# Design review: a minibinder against isopentenyl-diphosphate Delta-isomerase

The target is isopentenyl-diphosphate Delta-isomerase from Tubulinosematidae.

Target sequence: MDNYNRNLVIVNDQDEIIGTKKALNAHLLNSLTLHRAFSVFIFNHENKLMIQKRAQSKLVYPGLWSNTCCSHPFLNINSFSSPVDDCINHGVLRLQHELNINVKKEDFIFYERMLYKATNEESFFRFLGKDVNKGEIKEYEDKETLQWKNKGTENYGEYEVDYLFLIKKDVEYAENPTEVEECRFVNYYELEELALKNELTPWFAMIFNNLNIFKMI

Starting binder sequence: SEEDRREAERLIRLMEEKKQIALGLQAQMFALQKQGREGSPEYKNAEREHERVVDEYISFRKQLAAVEAR

Predicted structure:
């Protein structure tokens, strides 16, 4: 069963759980729904970022370069108690599935949340901050992105509270071709080249343009 | 070497200049896209110029990588 039949954690713009929805319906433009997600950034000992090119068979933003791994926690008993740990637990499993990467929960460093929307007609983002337990939204600014319309997105979009995680570790990996077409390790300027070519997923472009991820390691 | 350091700094400046031009062209194309003018001569001209400027950026990045490998 693919992940699109699984139930996502639906949240409001305060990152409070308000329900659940099947992943496919949460990504269809006519029922696009704000849900919890996570993004993982693995840096090697040379401070190069591992990036992945999404497989052409993926429904949402196929063939674009993304950070190391992105996915969603699916609704479970732990979704309410510790959203950070829940995202980490799902991240461990997803890294194994997409890339055959084995890491420990302790390797994850949580450093930011980002609310973003990316559709054919509308894109924006804002930072929410790391303080999940207070329910407080940090000062932020809605910014319209300069992301161009991407091919293959006419029926789908993204609308997420995205938890951002950093891992500094040399890893063994092998691409799962149903999820990942290619991996690459890049420095800042190599990634900027891809961004200028409009070859990044919208969320990765937003993160790269608004956070200095190479200075956080 | 000092010569290599100066050349790297020159290349980084050139790359930044090309990046700023490319970002301006992206903003122009985005504004035209929102107006439904993706087929216009203005959009097509901006797109061609953007491609040229990005190619120049890439050329400087490759030169920078070669200098840093010394």
């Amino acid at each position: 069963m693919d992940n699109y039949n699984r139930n996502l954690v639906i949240v409001n713009d305060q990152d409070e759980i308000i329900g659940t929805k099947k992943a496919l319906n949460a990504h269809l433009l006519n029922s696009l729904t704000l849900h919890r997600a996570f993004s993982v950034f693995i840096f090697n000992h040379e401070n190069k970022l591992m990036i992945q090119k999404r497989a052409q068979s993926k429904l949402v933003y196929p063939g674009l370069w993304s950070n190391t791994c992105c996915s969603h926690p699916f609704l479970n008993i732990n979704s309410f108690s510790s959203p950070v740990d829940d995202c980490i637990n799902h991240g461990v499993l997803r890294l194994q599935h997409e890339l055959n990467i084995n890491v420990k929960k302790e390797d994850f460093i949580f450093y930011e949340r980002m609310l973003y929307k990316a559709t054919n007609e509308e894109s924006f983002f804002r930072f929410l901050g790391k303080d999940v337990n207070k329910g407080e939204i940090k000062e932020y600014e809605d910014k319209e992105t300069l992301q161009w319309k991407n091919k293959g997105t006419e029926n789908y979009g993204e609308y997420e509270v995205d938890y951002l995680f950093l891992i500094k570790k040399d890893v063994e990996y092998a691409e799962n071709p149903t999820e990942v077409e290619e991996c690459r390790f890049v420095n800042y300027y190599e990634l900027e080249e891809l961004a200028l070519k409009n070859e990044l997923t919208p969320w990765f472009a937003m993160i790269f343009n608004n956070l200095n991820i190479f200075k956080m390691i | 070497s000092e010569e290599d350091r100066r050349e790297a700094e020159r290349l980084i400046r050139l790359m930044e200049e090309k990046k700023q031009i490319a970002l301006g062209l992206q903003a122009q194309m985005f504004a035209l896209q929102k107006q439904g003018r993706e087929g216009s001569p203005e959009y097509k001209n901006a797109e061609r110029e953007h491609e040229r400027v990005v190619d120049e950026y890439i050329s400087f990045r490759k030169q920078l990588a070669a200098v840093e490998a010394r």

Every structure and binding outcome described here is a prediction, not a measurement.

## Round 1: K19Y

Replacing Lys19, in the binder's first helix, with tyrosine is predicted to weaken binding sharply. The lysine lies against the target's Glu192 and forms a salt bridge with it. Tyrosine still touches Glu192, reaches the target's Leu196 and makes a hydrogen bond to its Asn209, but it has no positive charge to offer. The likely reading is that the charge pair is worth more than these added contacts, though the bulk of the ring may also play a part. The starting design remains the current lead.

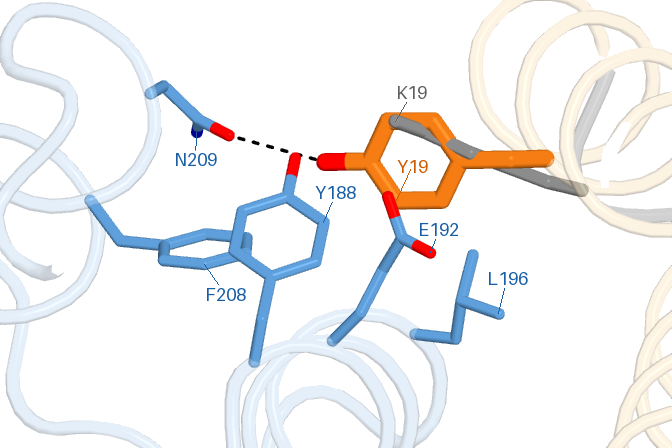
The K19Y edit near the target's Glu192, Leu196 and Asn209, with the old side chain in gray, the new one in orange and target residues in blue. These views use one predicted model apiece and draw its polar contacts as dashes; some don't hold up in repeat predictions, and the text doesn't count them.

## Round 2: Y57F

Changing Tyr57, in the binder's second helix, to phenylalanine leaves predicted binding about the same. The tyrosine rests on the target's Glu192, Glu193 and Leu196 and is hydrogen-bonded to Glu192. Phenylalanine lacks the hydroxyl and loses that bond, while its ring covers the same residues. The hydrogen bond therefore seems to add little, perhaps because water can satisfy the glutamate just as well. The current lead keeps Tyr57.

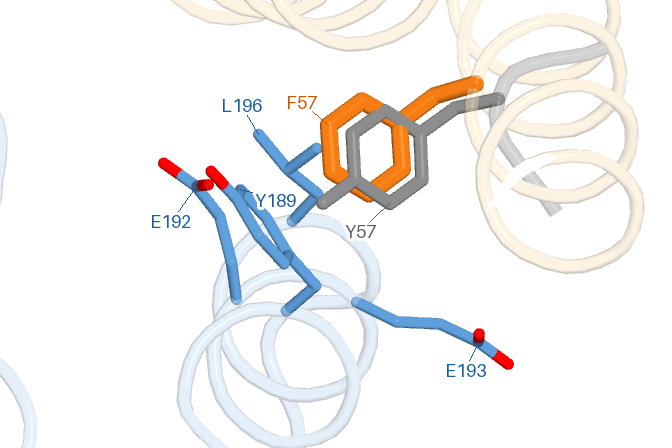
The Y57F edit beside the target's Glu192, Glu193 and Leu196.

## Round 3: I58F

Phenylalanine in place of Ile58, in the second helix, has a large negative predicted effect. The isoleucine sits against the target's Glu193. With phenylalanine, the binder can no longer be placed reliably on the target, so there are no new contacts to interpret. A big, rigid, nonpolar ring may simply be hard to accommodate next to this charged side chain. The edit is dropped.

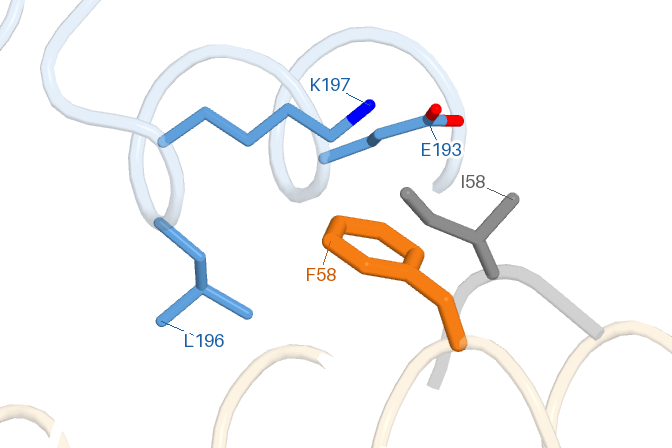
The I58F edit with the target's Glu193, Leu196 and Lys197.

## Round 4: Q33R

Swapping Gln33, in the first helix, for arginine is predicted to strengthen binding greatly. The glutamine only grazes Trp148 and Lys149 in a target loop. Arginine lies against the target's Trp148 and Asn150 and makes hydrogen bonds to the backbone of its Asn120 and Gln147. Arginine suits such a site, since its long side chain can stretch along an aromatic ring and its guanidinium group can donate hydrogen bonds to backbone carbonyls.

The second helix gains contacts too. The binder's Tyr43 now hydrogen-bonds to the backbone of Trp148, and its Glu47 meets Lys149 in a salt bridge. The benefit probably comes from the whole loop being held more firmly between the two helices. The Q33R design becomes the current lead.

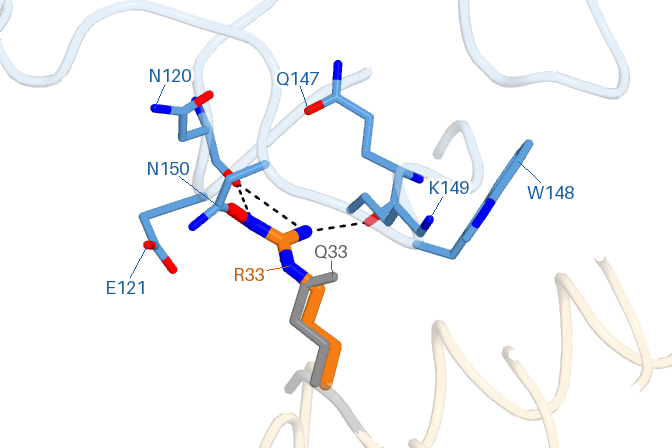
The Q33R edit among the target's Asn120, Gln147, Trp148, Lys149 and Asn150.

## Round 5: L23P

Putting proline at the binder's Leu23 is predicted to weaken binding severely. The leucine makes only marginal contact with the target's Leu196, yet the proline variant yields no dependable model of the complex. Losing so slight a contact is unlikely to be the cause. Position 23 lies well inside the first helix, where proline cannot donate the usual backbone hydrogen bond and tends to cause a kink. That could misalign the interface residues on either side. Leu23 stays.

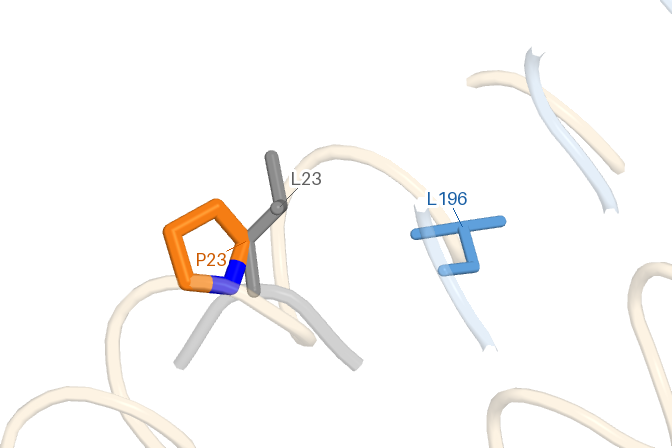
The L23P edit near the target's Leu196.

## Round 6: Y57F

Made this time in the design carrying Arg33, Y57F again has a neutral predicted effect. The hydrogen bond to the target's Glu192 disappears, and the ring stays on Glu192, Glu193 and Leu196. Elsewhere, the binder's Ile12 comes into contact with the target's Tyr189, with no evident net benefit. Seeing the same result in two backgrounds supports the view that the hydroxyl is dispensable. The current lead is unchanged.

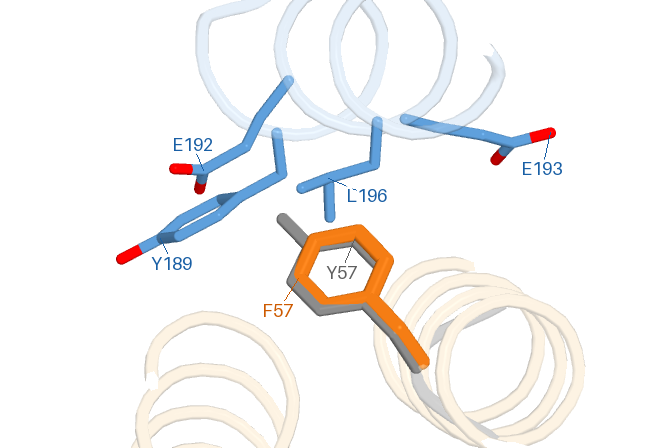
The Y57F edit with the target's Tyr189, Glu192, Glu193 and Leu196.

## Round 7: I58S

The predicted effect of changing the binder's Ile58 to serine is positive. In the current lead, the isoleucine touches the target's Glu193 and Lys197. Serine gives up Lys197, stays against Glu193 and forms a hydrogen bond with it. Other binder residues pick up contacts as well: Val54 with the target's Lys197, Ile12 with Tyr189, and Arg61 with Glu190 through a salt bridge.

Together with the phenylalanine result, this suggests that a smaller side chain lets the binder settle better against this charged stretch of target helix. This round alone cannot separate the value of the hydrogen bond from that of the smaller size. Ser58 joins Arg33 in the current lead.

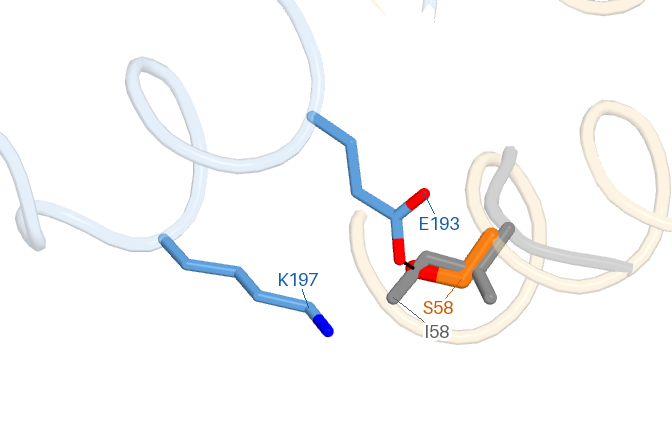
The I58S edit next to the target's Glu193 and Lys197.

## Round 8: L64M

Methionine in place of Leu64, toward the end of the binder's second helix, makes no appreciable difference to predicted binding. Both side chains rest against the target's Tyr189. They are nonpolar and similar in size, and the tyrosine ring appears to accept the flexible one as readily as the branched one. Leu64 is retained.

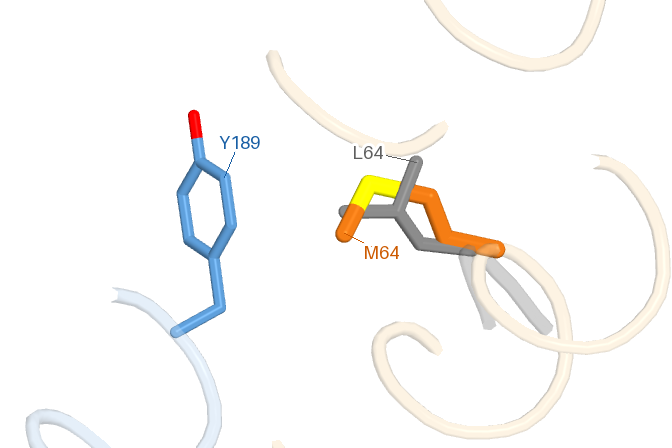
The L64M edit beside the target's Tyr189.

## Round 9: Y57M

Converting the binder's Tyr57 to methionine is predicted to weaken binding. Methionine keeps the contact with the target's Leu196 but loses the hydrogen bond and no longer touches Glu192 or Glu193. The binder's Arg61 also loses its salt bridge to Glu190 and its packing against Glu193. Since phenylalanine does without the hydrogen bond at no apparent cost, the missing ring is the more plausible cause. A narrow chain does not seem to cover the surface that a flat aromatic group spans. The edit is not kept.

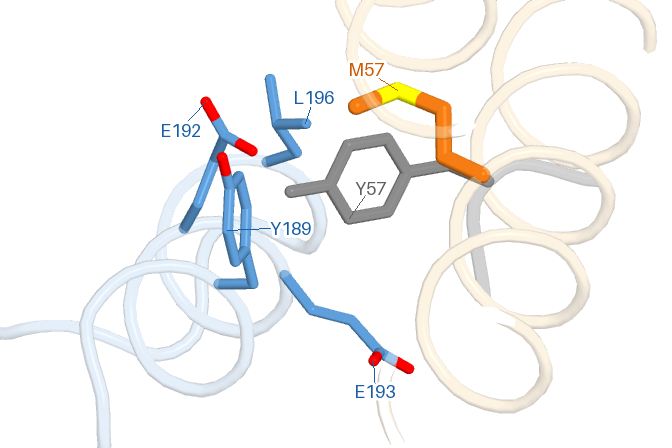
The Y57M edit with the target's Glu192, Glu193 and Leu196.

## Round 10: A27L

Enlarging Ala27, in the binder's first helix, to leucine leaves predicted binding essentially unchanged. Alanine just brushes the target's Leu146, whereas leucine makes full contact with it. Pairing two leucines is chemically reasonable, and the contacts do not explain why it brings no gain. The current lead keeps Ala27.

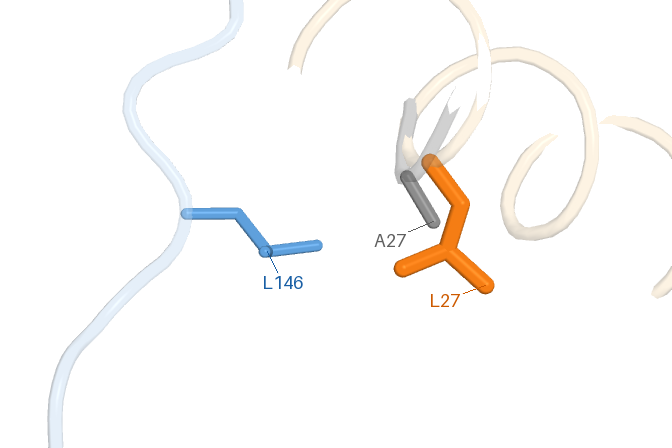
The A27L edit near the target's Leu146.

## Round 11: I12E

For glutamate at Ile12, early in the binder's first helix, the predicted effect is neutral. Both residues lie against the target's Tyr189. Glutamate can probably lay its methylene groups on the ring while leaving its charge in solvent. Tolerance of such a different side chain suggests that this position sits at the rim of the interface. Ile12 remains in place.

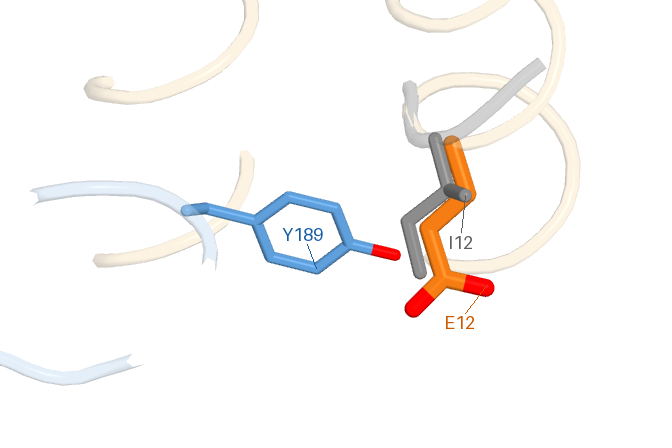
The I12E edit beside the target's Tyr189.

## Round 12: A27M

Methionine at the binder's Ala27 is predicted neither to strengthen nor to weaken binding noticeably. Despite its length, it only skims the target's Leu146, as alanine does. Alanine, leucine and methionine all fare alike, so this position appears to have spare room but little to gain from a larger nonpolar group. The edit is set aside.

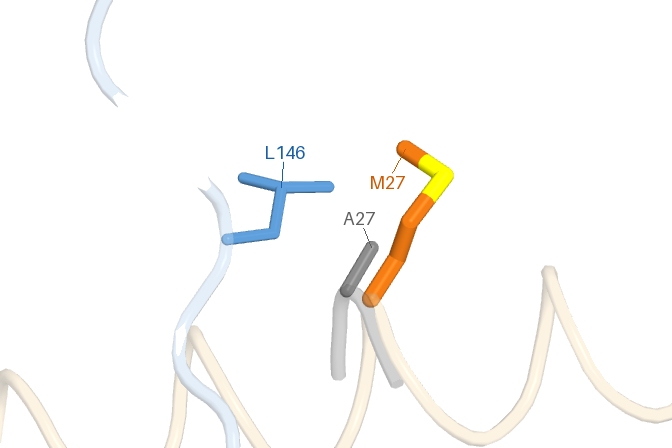
The A27M edit near the target's Leu146.

## Round 13: R61N

Replacing Arg61, in the binder's second helix, with asparagine leaves predicted binding about level. The arginine lies along the target's Tyr189, Glu190 and Glu193 and forms salt bridges with both glutamates. Asparagine loses those charge pairs, but it still touches Tyr189 and makes hydrogen bonds to the Tyr189 backbone and to Glu193.

The new bonds may compensate, or the salt bridges may be worth less than they appear. Either way, a positive charge does not seem to be required here, which also makes the lost Arg61 salt bridge a doubtful explanation for the Y57M result. The current lead retains Arg61.

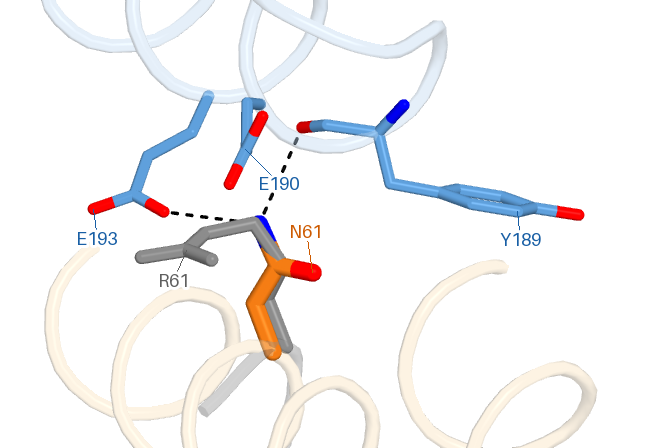
The R61N edit with the target's Tyr189, Glu190 and Glu193.

## Round 14: S58A

Trimming the binder's Ser58 to alanine has no clear predicted effect. Alanine stays in contact with the target's Glu193 but cannot make serine's hydrogen bond. This helps to interpret round 7: if alanine does about as well as serine, the gain over isoleucine probably comes from removing bulk. The much larger phenylalanine, with its steep predicted loss, fits the same trend. Ser58 stays.

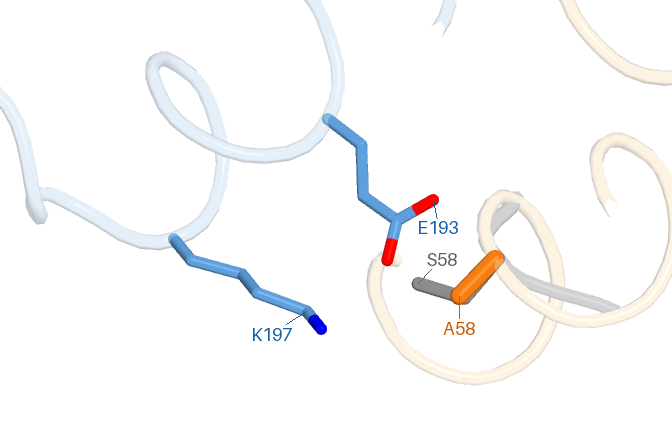
The S58A edit next to the target's Glu193 and Lys197.

## Round 15: Y57V

Valine in place of the binder's Tyr57 is predicted to weaken binding drastically. Tyrosine spans the target's Glu192, Glu193 and Leu196, while the valine variant gives no trustworthy bound arrangement from which to read contacts. Valine is probably too short to cover that patch, and its branching at the beta carbon is also less favorable in a helix. The current lead stands.

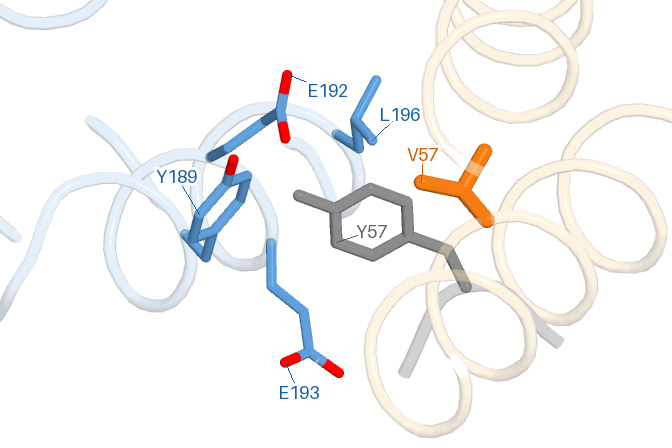
The Y57V edit with the target's Glu192, Glu193 and Leu196.

## Round 16: Y57I

With isoleucine at the binder's Tyr57, the predicted effect is strongly negative. Of the tyrosine's partners on the target, only Leu196 remains in contact. The binder's Arg61 loses its salt bridge to Glu190 and its packing against Glu193, and the binder's Glu16 comes close to the like-charged Glu192.

The direct contacts resemble those of methionine, but the predicted loss is larger. The charge repulsion could contribute, as could the beta branching that isoleucine shares with valine. Across all the variants at this position, only the aromatic rings sustain predicted binding. Tyr57 is kept.

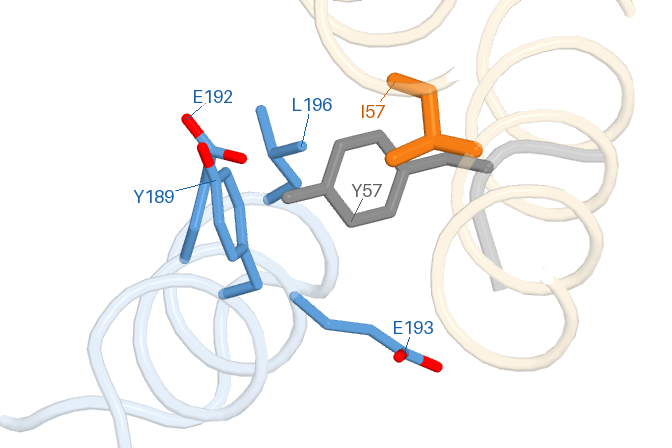
The Y57I edit with the target's Tyr189, Glu192, Glu193 and Leu196.

## The final design

The best design overall carries Q33R and I58S. It is predicted to bind far more strongly than the starting design, and its interface is modelled with confidence.

Final binder sequence: SEEDRREAERLIRLMEEKKQIALGLQAQMFALRKQGREGSPEYKNAEREHERVVDEYSSFRKQLAAVEAR

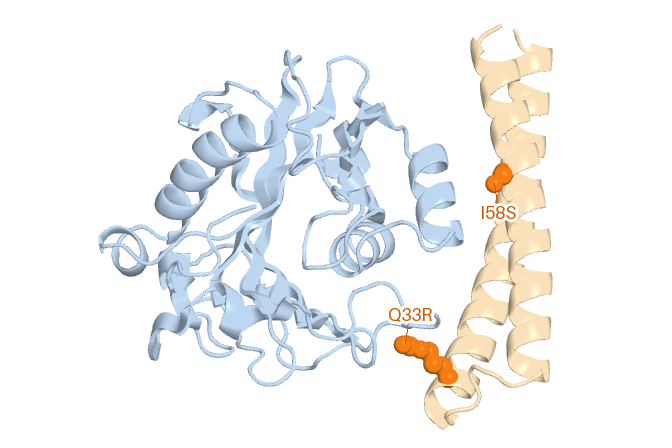
The whole final complex, with the target in pale blue, the binder in pale orange and the changed side chains, Arg33 and Ser58, as orange spheres.

## What this target wants from a binder

The predictions favor a binder that holds two parts of the target at once. One is the loop around Trp148, where arginine at binder position 33 gives the largest predicted gain, apparently by combining contact with the tryptophan and hydrogen bonds to the target backbone. The binder's Gln26, Met29 and Phe30 also touch Trp148, while Tyr43 bonds to its backbone and Glu47 pairs with the target's Lys149. These supporting residues are not varied, so their individual worth is unknown.

The other is the glutamate-rich target helix that runs from Tyr189 to Lys197. Here the predictions favor an aromatic ring at binder position 57, either tyrosine or phenylalanine, spanning Glu192, Glu193 and Leu196. They favor a small residue at 58, serine or alanine, facing Glu193, and lysine over tyrosine at 19, opposite Glu192. Binder positions 12, 27, 61 and 64 look more forgiving, at least toward the substitutions tried.

The predictions argue against aliphatic replacements at 57, especially beta-branched ones, and against bulk at 58, giving up the salt bridge at 19, or placing proline within the first helix. They also caution against judging an edit by added contacts alone: Tyr19 gains partners yet is predicted to weaken binding, while Phe57 and Ala58 each shed a hydrogen bond at no evident predicted cost.